Engineer: The site on this bacterial monooxygenase mixes nonpolar side chains with glutamates, arginines and exposed backbone. How does a minibinder cover the greasy parts while satisfying the polar groups beside them?

The target sequence is: MSSHPAHLTVIARFKARPGKEAIVRRELTALVAPTRAEKGCLNYDLHVSTDDPAAFLFHENWESEADLERHLQSAHVQAWRERSCELLAEPGEITRWWQTG

The starting binder, our first parent, is: SLRQARAIRRARKEFNTIFAKLQYYRRLTDAEVERLAELAVFLARESPNRRWYRRVGEQIMRLLSGRQRRIFGRRWGRFVRE

Analyst: We can compare each design with its parent, the best binder so far. Every structure and effect here is predicted, and none comes from measurement.

Engineer: True or false: the binder edit Tyr24→Met would outperform the parent.

Analyst: False, it is predicted to underperform. In the binder's first helix, Tyr24 rests against target Leu68, Leu72 and Ile94, and its backbone hydrogen-bonds to Arg96. Methionine keeps all of these, so the contacts alone don't explain the loss.

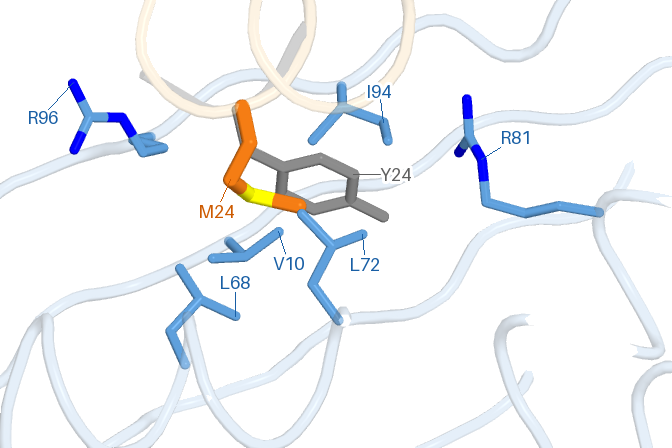
Tyr24→Met, with the old side chain gray, the new one orange, and target residues including Leu68, Leu72 and Ile94 blue. Here and below, any dashes link polar atoms that lie close in one sampled model; only those that persist from model to model count as bonds in the text.

Engineer: Is Tyr24→Gln a gain or a loss for binding?

Analyst: A large predicted loss. The binder has no reliable placement on the target. Presumably a polar amide is a poor substitute for a ring among nonpolar side chains.

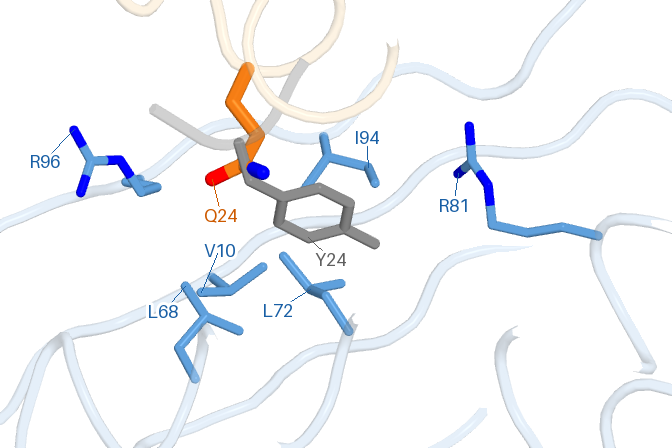
Tyr24→Gln, with target Val10, Leu68, Leu72 and Ile94.

Engineer: Does Asn49→His bind more tightly than the parent?

Analyst: Yes, it is predicted to, and it becomes the parent. Asn49, in a binder loop, only grazes target Arg17, Cys85 and Glu86. Histidine settles against Cys85 and Glu86, probably because its ring offers a broader surface.

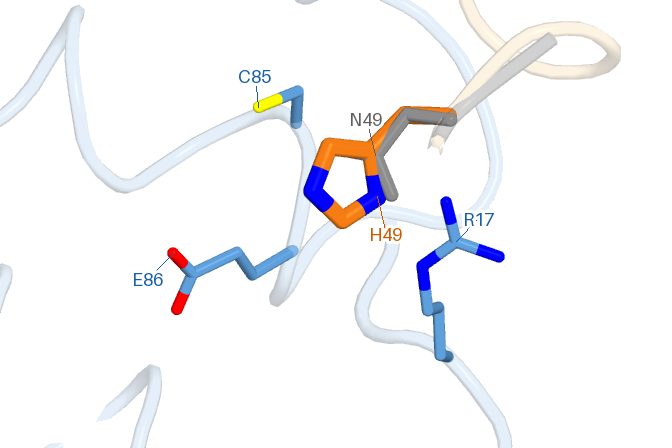
Asn49→His, with target Arg17, Cys85 and Glu86.

Engineer: True or false: with Ala20→Tyr, the binder no longer binds as well as the parent.

Analyst: True, modelled binding is weaker. Either residue at this first-helix position lies against target Arg81. Tyrosine may be too bulky, but the contacts show no clear cause.

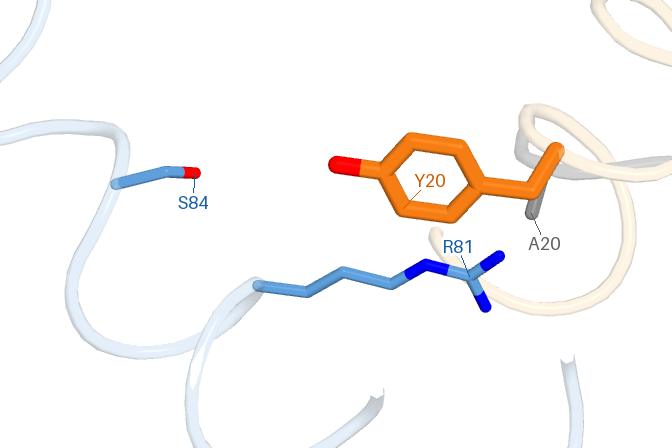
Ala20→Tyr, with target Arg81 and Ser84.

Engineer: Is it correct that Tyr24→Phe outperforms the parent?

Analyst: No, it is expected to underperform. In this parent, Tyr24 also reaches target Val10. Phenylalanine keeps the other contacts but loses that one, while binder Arg55 gains a hydrogen bond to the backbone of target Ala89. The hydroxyl may help fill or position the ring within the site.

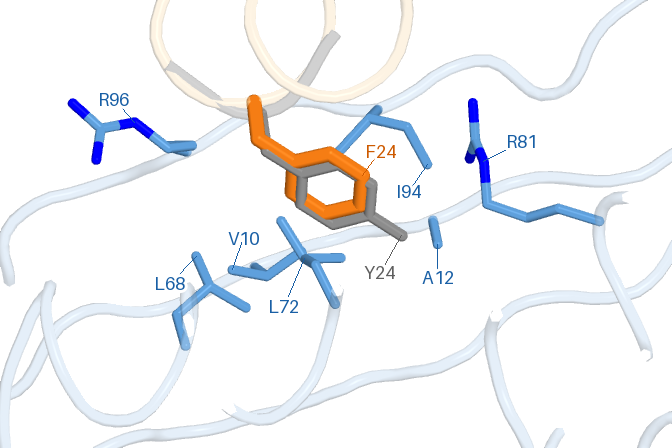
Tyr24→Phe, with target Val10, Leu68, Leu72 and Ile94.

Engineer: True or false: Tyr24→Met, now alongside His49, would outperform the parent.

Analyst: False, it is predicted to fall far short. Methionine retains target Leu72, Ile94 and the bond to Arg96, but loses Val10 and Leu68. Binder Tyr25 also comes away from target Leu72. A flexible chain apparently fills this space less well than a ring.

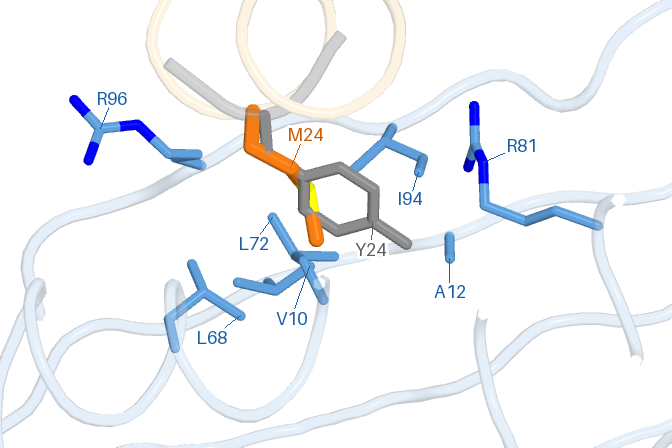
Tyr24→Met, with target Val10, Ala12, Leu68, Leu72 and Ile94.

Engineer: Would you call Phe19→Leu a gain or a loss?

Analyst: A loss, by the predictions. Phe19, in the first helix, covers target Pro91, whereas leucine leaves it and only brushes Arg81. Aromatic faces often sit well on proline rings, which may be what is missing.

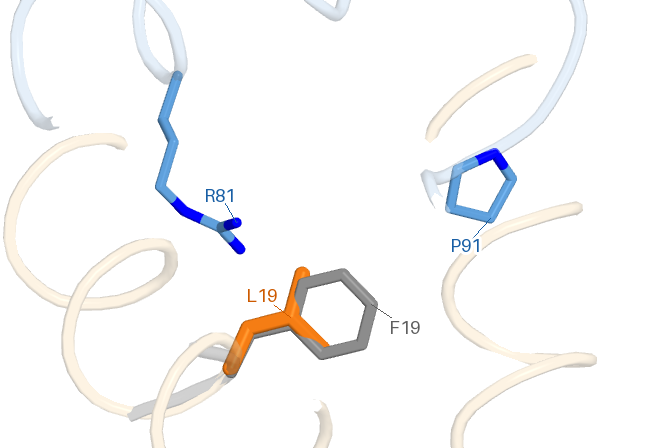
Phe19→Leu, with target Arg81 and Pro91.

Engineer: Does Arg26→Gly/Arg55→Lys bind more tightly than the parent?

Analyst: No, computed binding is weaker. Glycine removes the hydrogen bond from binder loop residue Arg26 to the backbone of target Ile94. In the third helix, Arg55 only skims target Pro91, while lysine presses against it and bonds to the Ala89 backbone. Binder Tyr25 also gains contact with target Glu65. The lost bond may outweigh these gains, but neither edit is isolated.

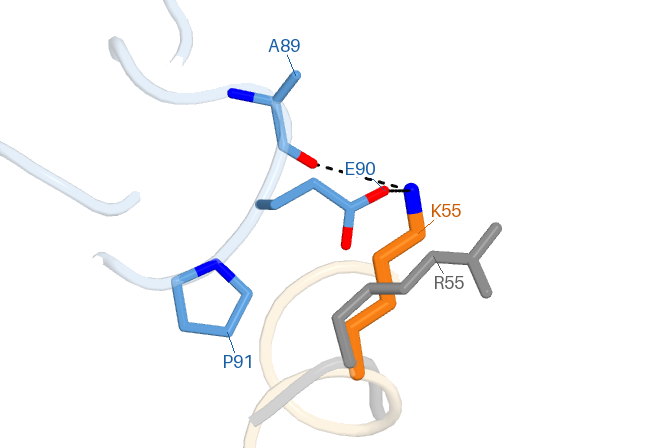
Arg55→Lys, with target Ala89, Glu90 and Pro91.

Engineer: True or false: with Lys13→Asp, the binder no longer matches the parent.

Analyst: True, it is expected to bind less well. Lys13, in the first helix, has little contact with target Glu82, but aspartate puts a negative charge near that carboxylate. Repulsion is the likely cost.

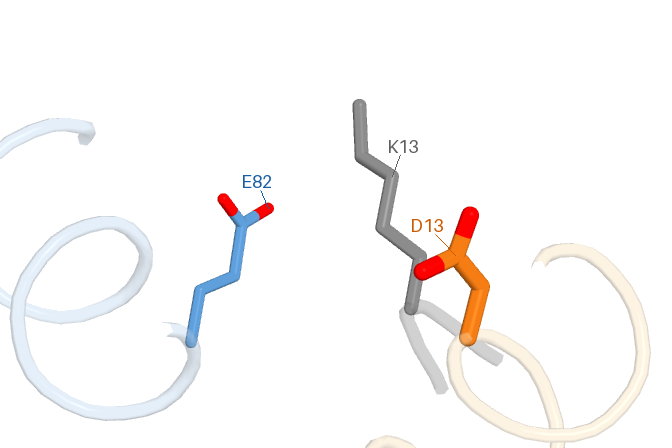
Lys13→Asp, with target Glu82.

Engineer: Is it correct that Arg27→Gln outperforms the parent?

Analyst: No, predicted binding is on par, and the parent stays. Binder loop residue Arg27 forms a salt bridge with target Glu65, while glutamine makes no lasting contact. The bridge seems to add little, perhaps because water competes for both charges.

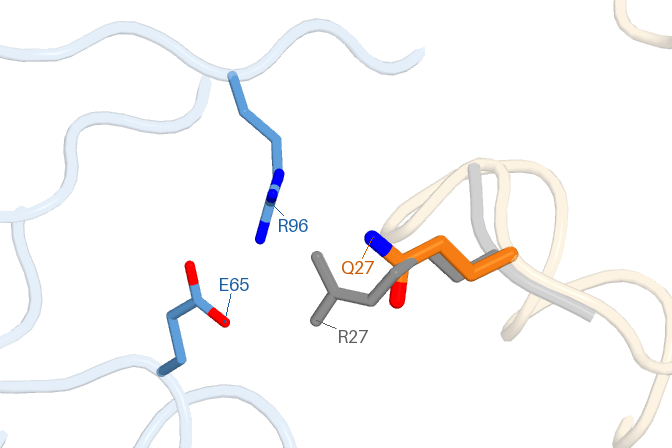
Arg27→Gln, with target Glu65 and Arg96.

Engineer: True or false: Tyr24→Asp/Arg27→Gln would outperform the parent.

Analyst: False, it is predicted to do far worse, with no dependable bound arrangement. Since Arg27→Gln alone ties, Asp24 is the likely cause. It would put a charge where tyrosine meets nonpolar side chains, and stripping water from a carboxylate is costly.

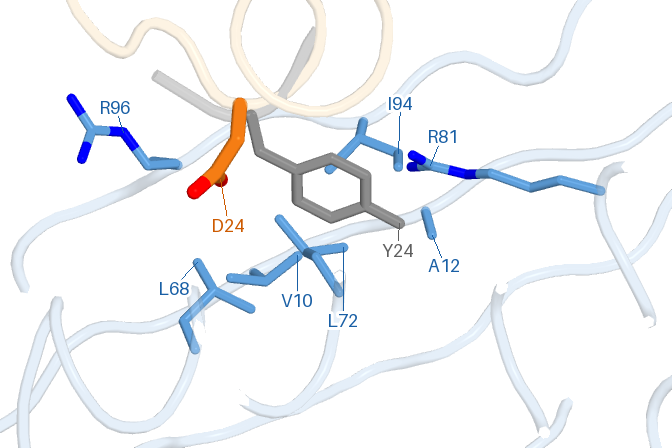
Tyr24→Asp, with target Val10, Leu68, Leu72 and Ile94.

Engineer: Is Phe19→Val/Ala20→Gly a gain or a loss, in your view?

Analyst: A computed loss. Phe19 on target Pro91 and Ala20 on target Arg81 give way to glancing contacts, valine with Arg81 and glycine with Leu72 and Arg81. Both replacements are smaller and generally less suited to helices, so either could contribute.

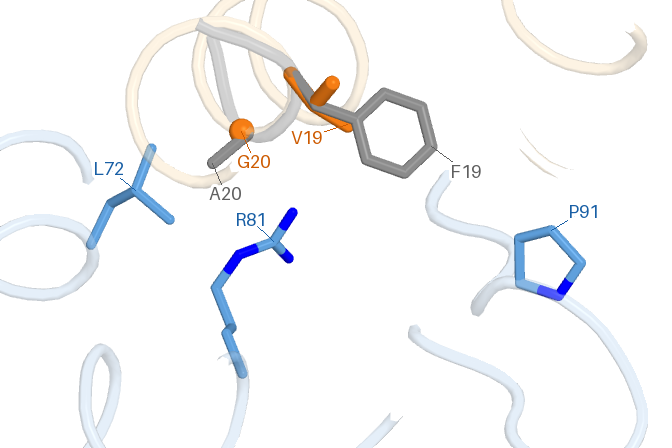
Phe19→Val/Ala20→Gly, with target Leu72, Arg81 and Pro91.

Engineer: Does Asn16→Ala/His49→Val bind more tightly than the parent?

Analyst: No, predicted binding is weaker. First-helix Asn16 lightly touches target Arg81 and Glu82, and alanine grazes only Arg81. Valine keeps the loop against target Cys85 but gives up Glu86. That fits a benefit from histidine's reach, though the edits' effects can't be separated.

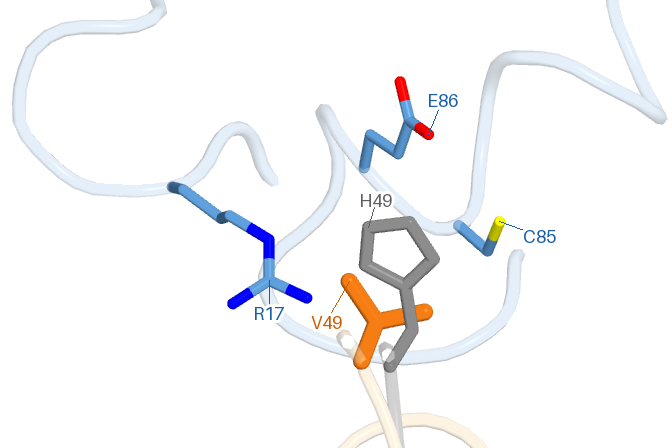
His49→Val, with target Arg17, Cys85 and Glu86.

Engineer: True or false: with Tyr25→Leu, the binder no longer binds as well as the parent.

Analyst: False, it is predicted to bind far better and becomes the parent. Tyr25, ending the first helix, lies against target Glu69 and Leu72 and hydrogen-bonds to the backbones of Glu65 and Glu69. Leucine gives up those bonds but nestles among Glu65, Leu68, Glu69 and Leu72. Binder Asn16 also gains hydrogen bonds with target Arg81. A closer nonpolar fit, including against the glutamates' carbon atoms, plausibly seats the whole helix better.

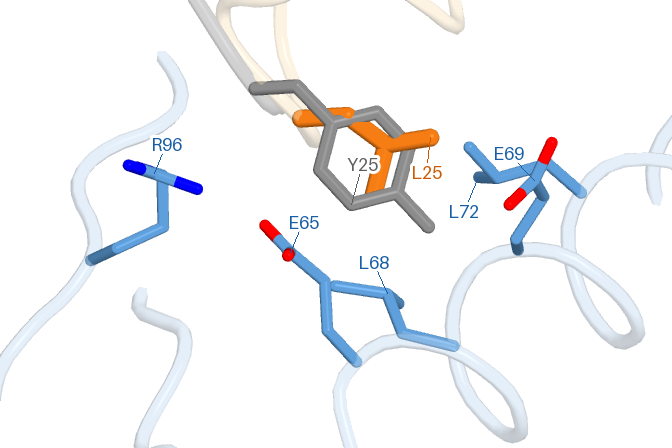
Tyr25→Leu, with target Glu65, Leu68, Glu69 and Leu72.

Engineer: Is it correct that Arg55→Lys/Val56→Ala outperforms the parent?

Analyst: Correct, it is modelled to bind better, and both third-helix edits carry forward. In the parent, Arg55 bonds to the backbone of target Ala89 and forms a salt bridge with Glu90. Lysine instead lies along Glu90 and Pro91. Val56 sits against Pro91, which alanine scarcely reaches, and binder Gln59 loses its packing there too. These mostly reduced contacts don't explain the gain, and neither edit can take the credit alone.

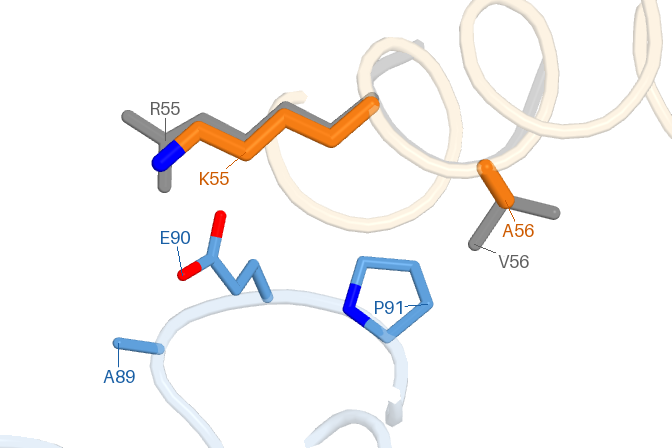
Arg55→Lys/Val56→Ala, with target Ala89, Glu90 and Pro91.

Engineer: True or false: Arg27→Pro would outperform the parent.

Analyst: False, it is expected to underperform. Proline loses the bridge to target Glu65 and holds no steady contact, though binder Arg26 now pairs with Glu65 and Glu69. Binder Leu25 slips off target Glu65 and Leu68, and the Asn16 backbone loses its bond to target Arg81. Since glutamine is tolerated in an earlier parent, proline's constraint on the loop is a likelier cause than the missing charge.

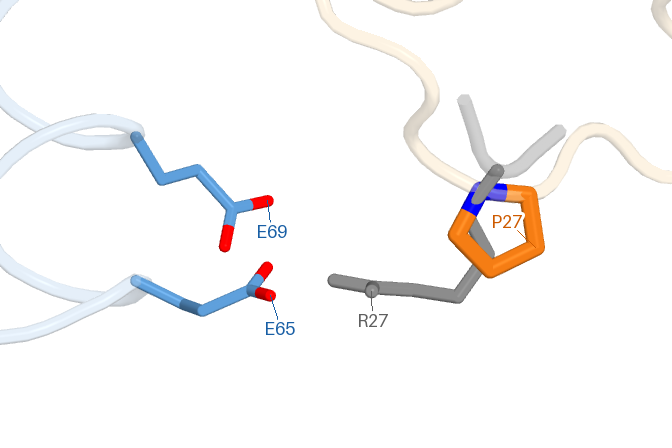
Arg27→Pro, with target Glu65 and Glu69.

Engineer: Which design is best overall?

Analyst: The one carrying Tyr25→Leu/Asn49→His/Arg55→Lys/Val56→Ala. It is predicted to bind far better than the start, with a confidently modelled interface.

Its sequence is: SLRQARAIRRARKEFNTIFAKLQYLRRLTDAEVERLAELAVFLARESPHRRWYRKAGEQIMRLLSGRQRRIFGRRWGRFVRE

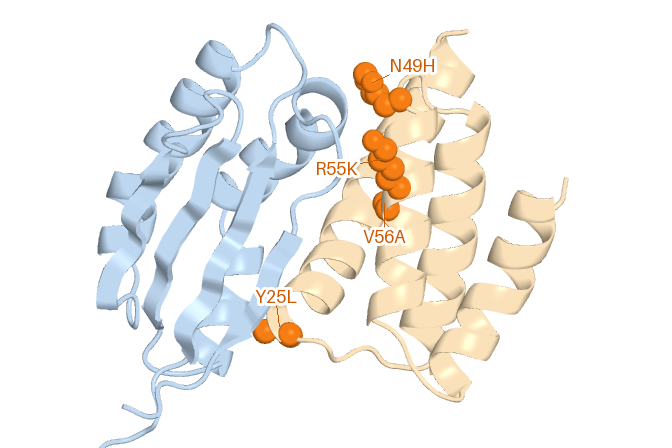
The final complex, with the target pale blue, the binder pale orange, and side chains that differ from the start as orange spheres.

Engineer: What does this target want from a binder?

Analyst: The predictions favor a first helix fitted closely to the target's nonpolar patch. Binder Tyr24 spans target Val10, Leu68, Leu72 and Ile94 and beats every replacement tried, while position 25 does much better with leucine than tyrosine. They also favor an aromatic ring at binder position 19 over target Pro91, a small alanine at 20 beside target Arg81, and histidine at 49 against target Cys85 and Glu86. Binder Lys55 and Ala56 are favored as a pair. Around these, binder Gln23, Arg26 and Gln59 hydrogen-bond to the target backbone at Gly92 and Ile94, though their separate contributions are untested.

The predictions disfavor glutamine or aspartate at binder position 24, a smaller side chain at 19, bulk at 20, negative charge near target Glu82, and proline at binder position 27, even though the salt bridge there appears dispensable.